# Mutating a minibinder against the Sushi domain of PAMR1

The target was the Sushi domain of the inactive serine protease PAMR1 from Xenopus tropicalis.

Target sequence: KSCKDPGAPMNGYRKLPDGAGLSLANHIKVGFKIHYFCNNSYVLSGNQERACLQGAQWSGKQPVCIK

Starting minibinder sequence: SAKDLVYQILGNLENFLKQVKKASPGDKKKIRRVEKLIEKLAKYAEKGDGRRFFRYLAKLSRFAESPQAKDIVKQIMEAMIELLRLAQ

This is the structural model for those sequences.
Amino acid sequence: KSCKDPGAPMNGYRKLPDGAGLSLANHIKVGFKIHYFCNNSYVLSGNQERACLQGAQWSGKQPVCIK
Amino acid sequence: SAKDLVYQILGNLENFLKQVKKASPGDKKKIRRVEKLIEKLAKYAEKGDGRRFFRYLAKLSRFAESPQAKDIVKQIMEAMIELLRLAQ
């Protein structure tokens, strides 16, 4: 029923769904999305958004932050 | 936004831990110490407690051995400064 939080990408971070407190950062419910961002001077390559799909797997792949 | 800055701080704290693990992969005591500092920093970022946050950030910075880890500390510091400015 939930996906494990894949964590922040190297040189970046992710934003969790509204209403999910930071104490819930380890698991994201099916149907919810996370959004990725890069630190200053890095550019996001890949999917900015990933959804927790049925079967407890993330859509797409974790993006990378490159200089 | 303030919530966005908290997420940025937390992500950089996670990445700082990754840098420590990369530099000292077998040093379980150091890694555990850094994890505890990160827990305190996350708490005080969420509370907006700048005084305690920067006190623990100074302690964390002593574990920044690589240029990448030092840059992460700088970004954490800058994000917290901005977070406190937004709270005023």
């Amino acid at each position: 029923k939930s996906c494990k939080d894949p964590g922040a990408p190297m040189n970046g971070y992710r934003k969790l769904p509204d209403g999910a407190g930071l104490s819930l950062a380890n698991h994201i419910k099916v149907g919810f999305k996370i959004h990725y961002f890069c630190n200053n001077s890095y550019v996001l390559s890949g999917n900015q958004e990933r959804a927790c799909l049925q079967g407890a797997q993330w859509s797409g792949k974790q993006p990378v932050c490159i200089k | 936004s303030a919530k966005d800055l908290v997420y940025q701080i937390l992500g950089n704290l996670e990445n700082f831990l990754k840098q420590v693990k990369k530099a000292s992969p077998g040093d379980k005591k150091k890694i555990r110490r850094v994890e505890k500092l990160i827990e305190k920093l996350a708490k005080y970022a969420e509370k907006g407690d700048g005084r305690r946050f920067f006190r623990y950030l100074a302690k964390l910075s002593r574990f920044a051995e690589s240029p990448q880890a030092k840059d992460i500390v700088k970004q954490i510091m800058e994000a917290m400064i901005e977070l406190l400015r937004l709270a005023q």

None of these binders was made or assayed; all structures and outcomes are computed predictions.

Trial 1. Together, K3E, Q75Y and I81E were level by the score with the starting design, the first incumbent. Binder Lys3 in helix 1 had formed a salt bridge with target Asp18, while in helix 4 Gln75 had rested against target Asn39 and Ile81 had made no stable contact. The mutant could not be placed reliably on the target, so its contacts were unknown, and it was set aside.

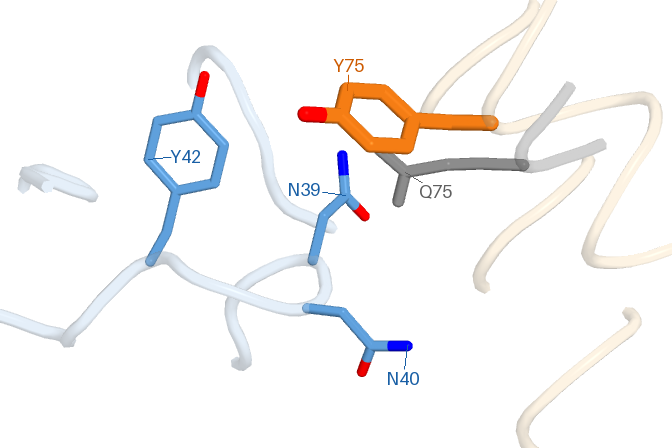
Q75Y, with the old side chain in gray, the new one in orange, and target Asn39, Asn40 and Tyr42 in blue. In every panel, a dashed line is a polar contact in that particular model; the description keeps to bonds found in a majority of the models.

Trial 2. The predicted effect of L10D, P67A and Q75R was neutral. Charged side chains replaced binder Leu10, which had lain against target Leu22 from helix 1, and Gln75, the partner of target Asn39. Binder Pro67 in helix 4 had no lasting contact. Again the docking was too uncertain to interpret, and the incumbent stayed.

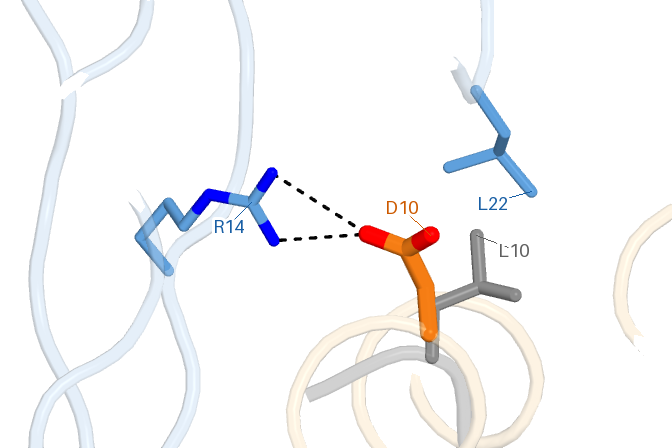
L10D beside target Arg14 and Leu22.

Trial 3. Q19V and R32K left the modelled interface about as good as before. In binder helix 1, Val19 packed against target Met10, which Gln19 had only grazed, while position 32 in helix 2 engaged the target as neither arginine nor lysine. The added nonpolar contact brought no evident benefit, and neither mutation was kept.

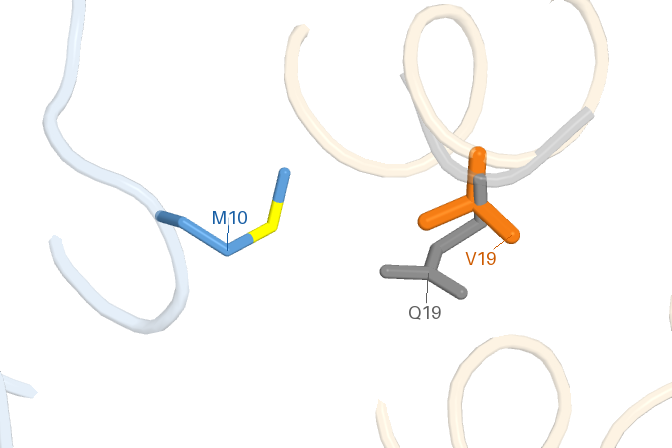
Q19V beside target Met10.

Trial 4. K3Q with N12S was neither superior nor inferior by the score. Both weakened polar contacts from binder helix 1: Gln3 lost the salt bridge to target Asp18, and the short Ser12 scarcely reached target Asn39, to which Asn12 had hydrogen-bonded. The binder also shifted, its Tyr7 trading packing against target Leu16 and Leu22 for contacts with target Tyr13 and Gly19. Gains may have offset losses, and the incumbent was retained.

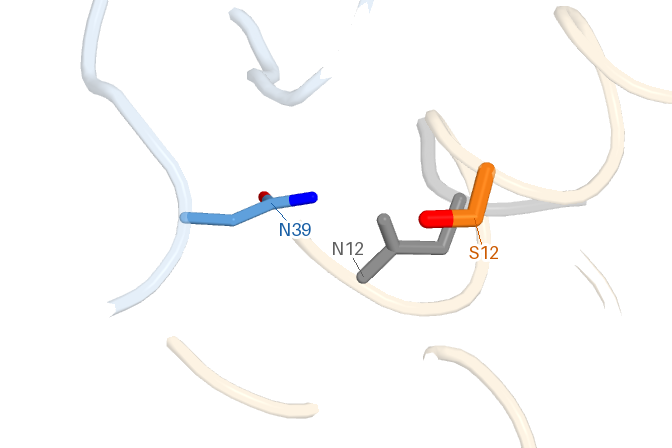
N12S beside target Asn39.

Trial 5. With Q8M, the modelled interface improved. Binder Gln8 in helix 1 had packed against target Tyr13, and Met8 kept that contact while also reaching target Asn39. A flexible, nonpolar side chain plausibly suited the aromatic ring in this version of the binder. The mutant became the incumbent.

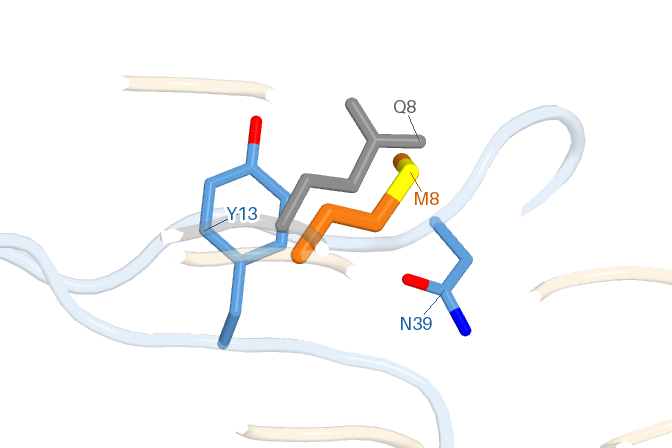
Q8M with target Tyr13 and Asn39.

Trial 6. K3E and E39F together had a neutral predicted effect. Binder position 3 had no stable partner in either the incumbent or the mutant. In helix 2, Phe39 met target Leu22 and Leu24, a nonpolar patch that Glu39 had not engaged. Binder Tyr7 gained hydrogen bonds to the target backbone, but binder Leu10 lost contact with Leu22, perhaps cancelling the gains. The pair was dropped.

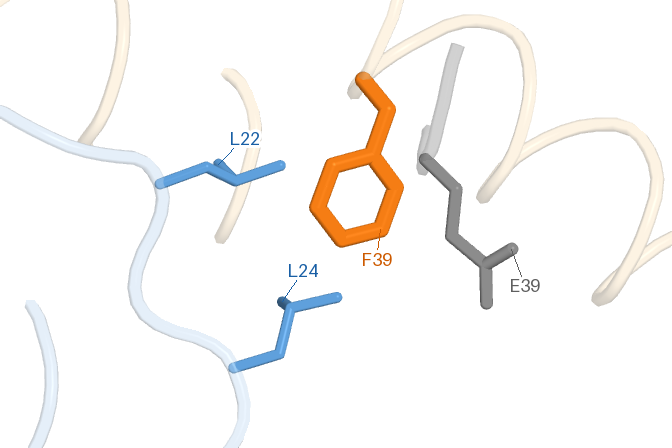
E39F with target Leu22 and Leu24.

Trial 7. K3E alone tied with the incumbent by the score and was not adopted. Binder Glu3 formed a salt bridge with target Lys15, where Lys3 had lacked a partner. However, binder Asp4 stopped packing against that lysine, and binder Met8 left target Asn39. The new charge pair appeared to redistribute contacts without net benefit.

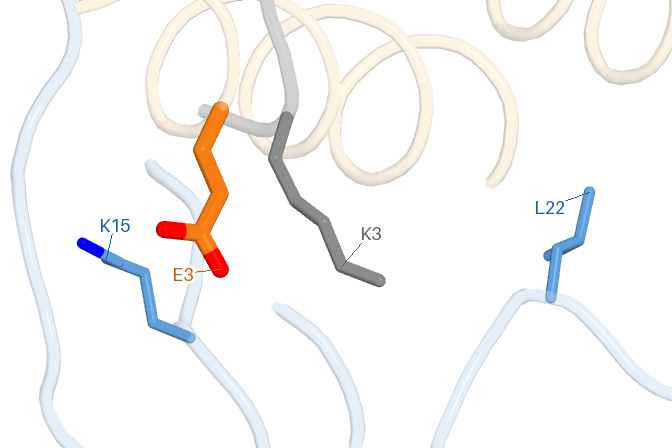
K3E with target Lys15 and Leu22.

Trial 8. After N12F, the modelled interface neither improved nor deteriorated. The phenyl ring could not reproduce the hydrogen bond from binder Asn12 to target Asn39 and only brushed that residue. Binder Glu35 and Ile38 gained contact with target Leu24, but binder Tyr7 lost its hydrogen bond to the backbone of target Leu16, and binder Glu14 approached the similarly charged target Asp5. Asn12 was retained.

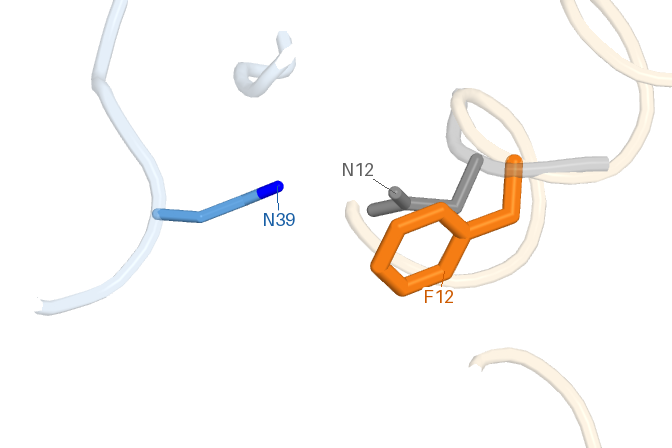
N12F beside target Asn39.

Trial 9. The predicted effect of Q75R alone was negative. Binder Gln75 had packed against target Asn39, whereas the arginine variant had no dependable placement, as had also happened in trial 2. A long, charged side chain may be hard to accommodate there, but there were no reliable contacts to confirm this. The incumbent stood.

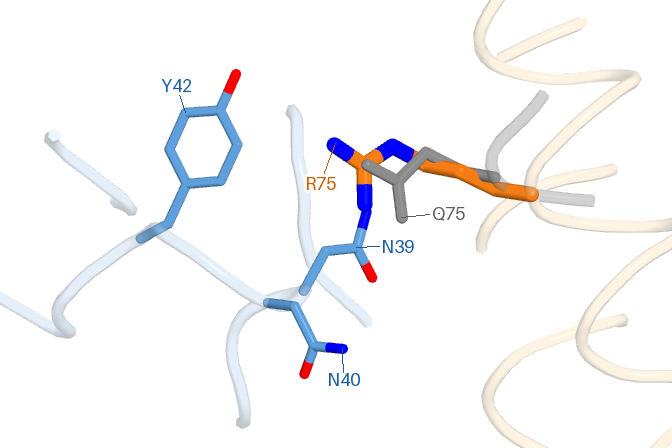
Q75R with target Asn39, Asn40 and Tyr42.

Trial 10. The combination of K3E, M8Q and R32K was inferior by the score and was discarded. Binder positions 3 and 32 remained unengaged, and Gln8 touched target Tyr13 and Asn39 just as Met8 had, so the local contacts did not explain the decline. Elsewhere, binder Tyr7 lost both its packing and its hydrogen bond with target Leu16, which may have outweighed new contacts with target Leu22 and Leu24.

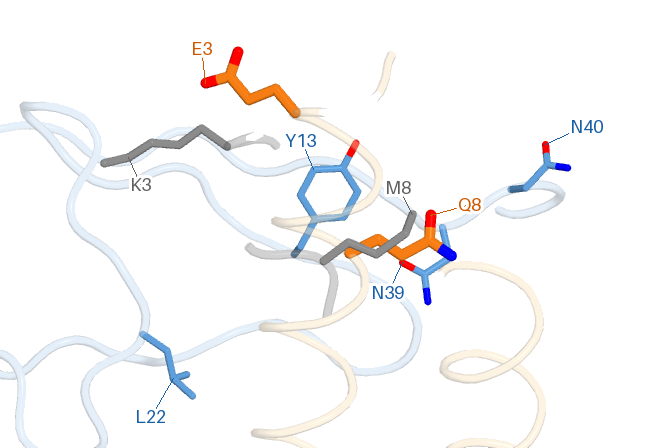
M8Q and K3E with target Tyr13, Leu22, Asn39 and Asn40.

Trial 11. When M8Q was paired with Q75Y, the modelled interface deteriorated. Binder Gln8 kept target Tyr13 but lost target Asn39, against which binder Tyr75 packed as glutamine had. The hydrogen bond from binder Tyr7 to target Leu16 disappeared again. The mutation shared with trial 10 suggested that Met8 was useful at this stage, although neither trial isolated it. The incumbent was unchanged.

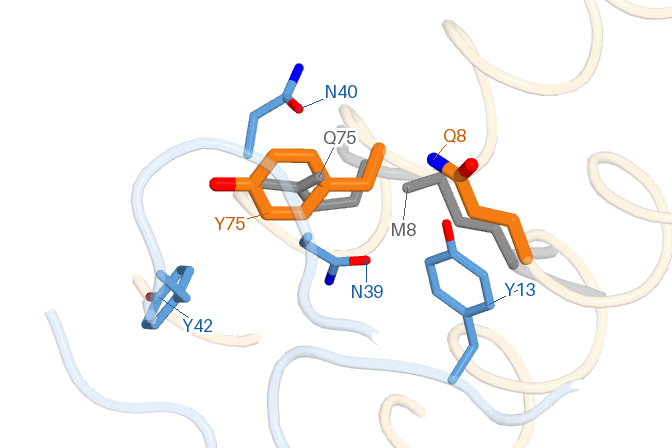
M8Q and Q75Y with target Tyr13, Asn39, Asn40 and Tyr42.

Trial 12. N15T was slightly superior by the score and was carried forward. In binder helix 1, Asn15 had hydrogen-bonded to the backbone of target Pro9 and packed against target Met10, and Thr15 kept only the packing. Its compact, partly nonpolar side chain may have fitted this loop better, though the contacts alone did not account for the small gain.

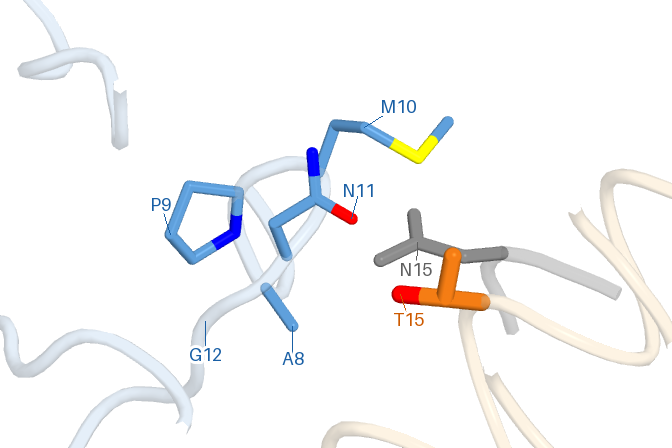
N15T with the target segment from Ala8 to Gly12.

Trial 13. Q75L had a positive predicted effect and entered the incumbent. Binder Leu75 made less contact with target Asn39 than glutamine had, and the gains appeared in helix 1. Binder Glu14 packed against target Ala8, while binder Thr15 and Lys18 hydrogen-bonded to the backbones of target Asn11 and Ala8, respectively. Although binder Tyr7 left target Tyr13, a lighter contact from helix 4 may have let helix 1 settle against the loop.

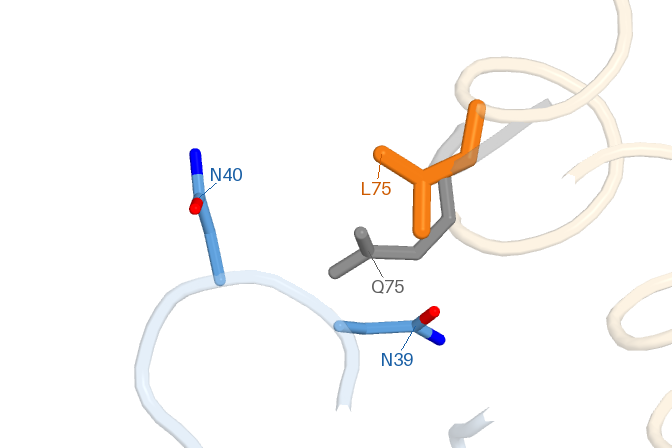
Q75L with target Asn39 and Asn40.

Trial 14. Q19W and I72N together improved the modelled interface, and both were kept. Binder Trp19 lay against target Met10, which glutamine had hardly reached. In helix 4, Asn72 gave up the marginal contacts of Ile72 with target Asn11 and Asn39. The broad indole ring suits methionine and offers more surface than the valine of trial 3, but its contribution could not be separated from that of I72N.

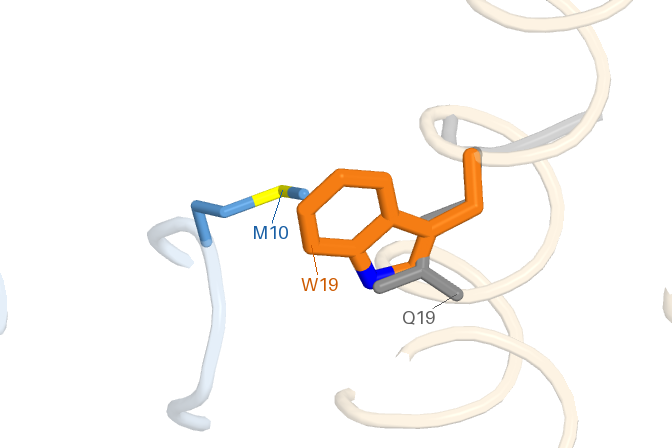
Q19W beside target Met10.

Trial 15. The mutant carrying M8Q, L10D and K74R was superior by the score and became the incumbent. Binder Asp10 preserved leucine's contact with target Leu22 and added a salt bridge to target Arg14, which binder Glu14 relinquished. Binder Gln8 packed against target Tyr13 as methionine had, and position 74 in helix 4 remained unengaged. The new charge pair was a plausible contributor, but L10D was never tried alone and had been part of a neutral set in trial 2.

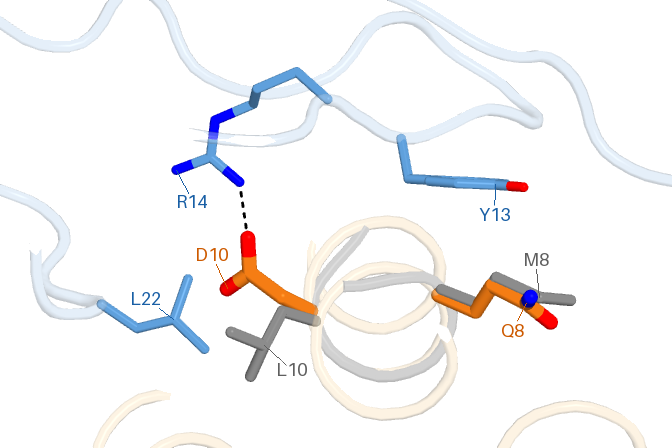
L10D and M8Q with target Tyr13, Arg14 and Leu22.

Trial 16. For Q68E with A79V, the predicted effect was negligible. Both positions lay in binder helix 4, without persistent target contacts before or after. Binder Glu14 regained its salt bridge with target Arg14, while binder Tyr7 lost packing against target Arg14 and Leu22. Neither mutation was carried forward.

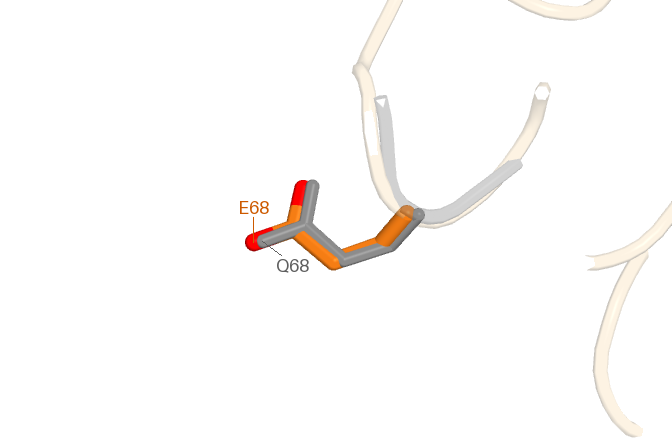
Q68E, with no target residue near enough to be drawn.

Trial 17. With T15N, W19Q and L75Q, three returns to starting residues, the modelled interface deteriorated sharply. Binder Asn15 hydrogen-bonded to the backbones of target Pro9 and Gly12 but lost threonine's contacts with target Met10 and Asn11. Binder Gln19 only skimmed Met10, binder Lys18 left it, and binder Gln75 returned to target Asn39. Uncovering the methionine was a likely cost, although no single reversion could be blamed. The incumbent was retained.

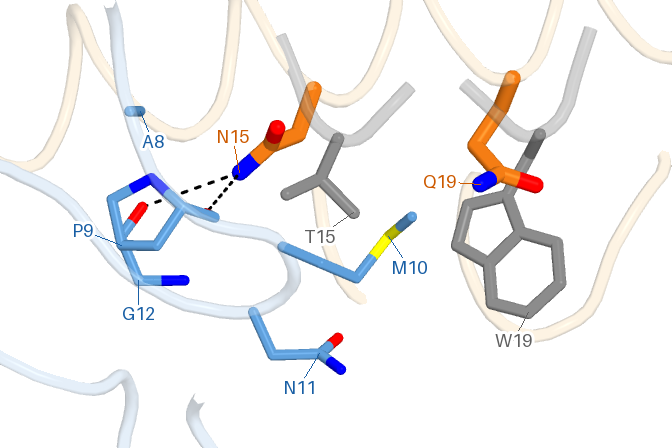
T15N and W19Q with the target segment from Ala8 to Gly12, including Met10.

Trial 18. Y7H was far inferior by the score and was rejected. From helix 1, binder Tyr7 had packed against target Arg14, Lys15, Leu16 and Leu22 and hydrogen-bonded to the Leu16 backbone. His7 lost the Leu22 contact and the hydrogen bond, probably because its smaller ring lacked the reach of tyrosine. Binder Glu39 also left target Leu24, and salt bridges regained elsewhere did not compensate.

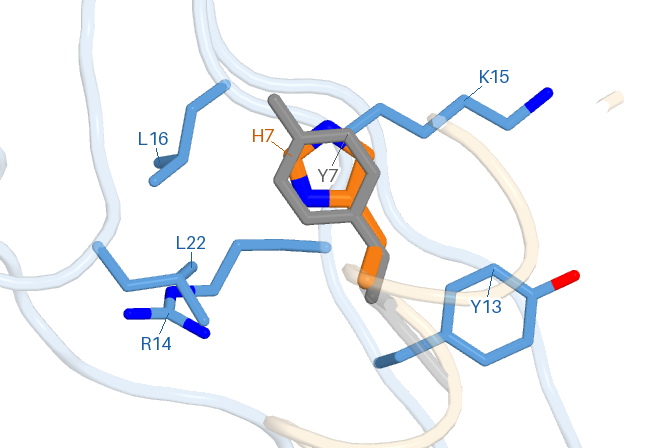
Y7H with target Tyr13, Arg14, Lys15, Leu16 and Leu22.

The best design was the incumbent from trial 15. It carried L10D, N15T, Q19W, I72N, K74R and Q75L, with position 8 restored to glutamine. It was far superior to the start by the score, and its interface was predicted with confidence.

Final sequence: SAKDLVYQIDGNLETFLKWVKKASPGDKKKIRRVEKLIEKLAKYAEKGDGRRFFRYLAKLSRFAESPQAKDNVRLIMEAMIELLRLAQ

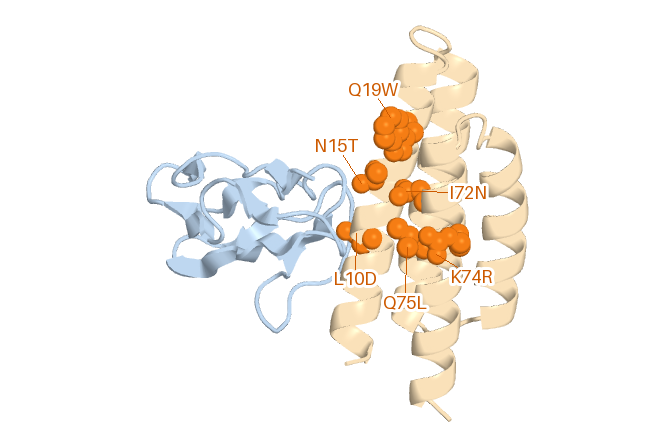
The final complex, with the target in pale blue, the binder in pale orange and the side chains that differ from the start as orange spheres.

Against this target, the predictions favored an interface carried by binder helix 1. Position 7 was best served by tyrosine, which spanned target Arg14 to Leu16, reached target Leu22 and hydrogen-bonded to the backbone. Around target Met10, the preferred binder side chains offered nonpolar surface: a compact Thr15, the long chain of Lys18 and an aromatic Trp19. Binder Glu14, Thr15 and Lys18 also hydrogen-bonded to the backbone of that loop.

The favored design placed acidic residues at binder positions 4 and 10, opposite target Lys15 and Arg14. Binder position 8 could meet target Tyr13 as methionine or glutamine, depending on the background, and binder Asn12 gave target Asn39 a hydrogen bond that appeared dispensable. From helix 2, Glu39 and Glu46 lent support at target Leu24 and Leu22, respectively. Helix 4 seemed to need little contact, with leucine preferred to glutamine at position 75.

The predictions argued against histidine at binder position 7, arginine at 75, and a joint return to amide side chains at 15, 19 and 75. They showed no reward for the changes tried at position 3, or for extra contacts that came at the expense of those made by binder Tyr7 or those covering target Met10.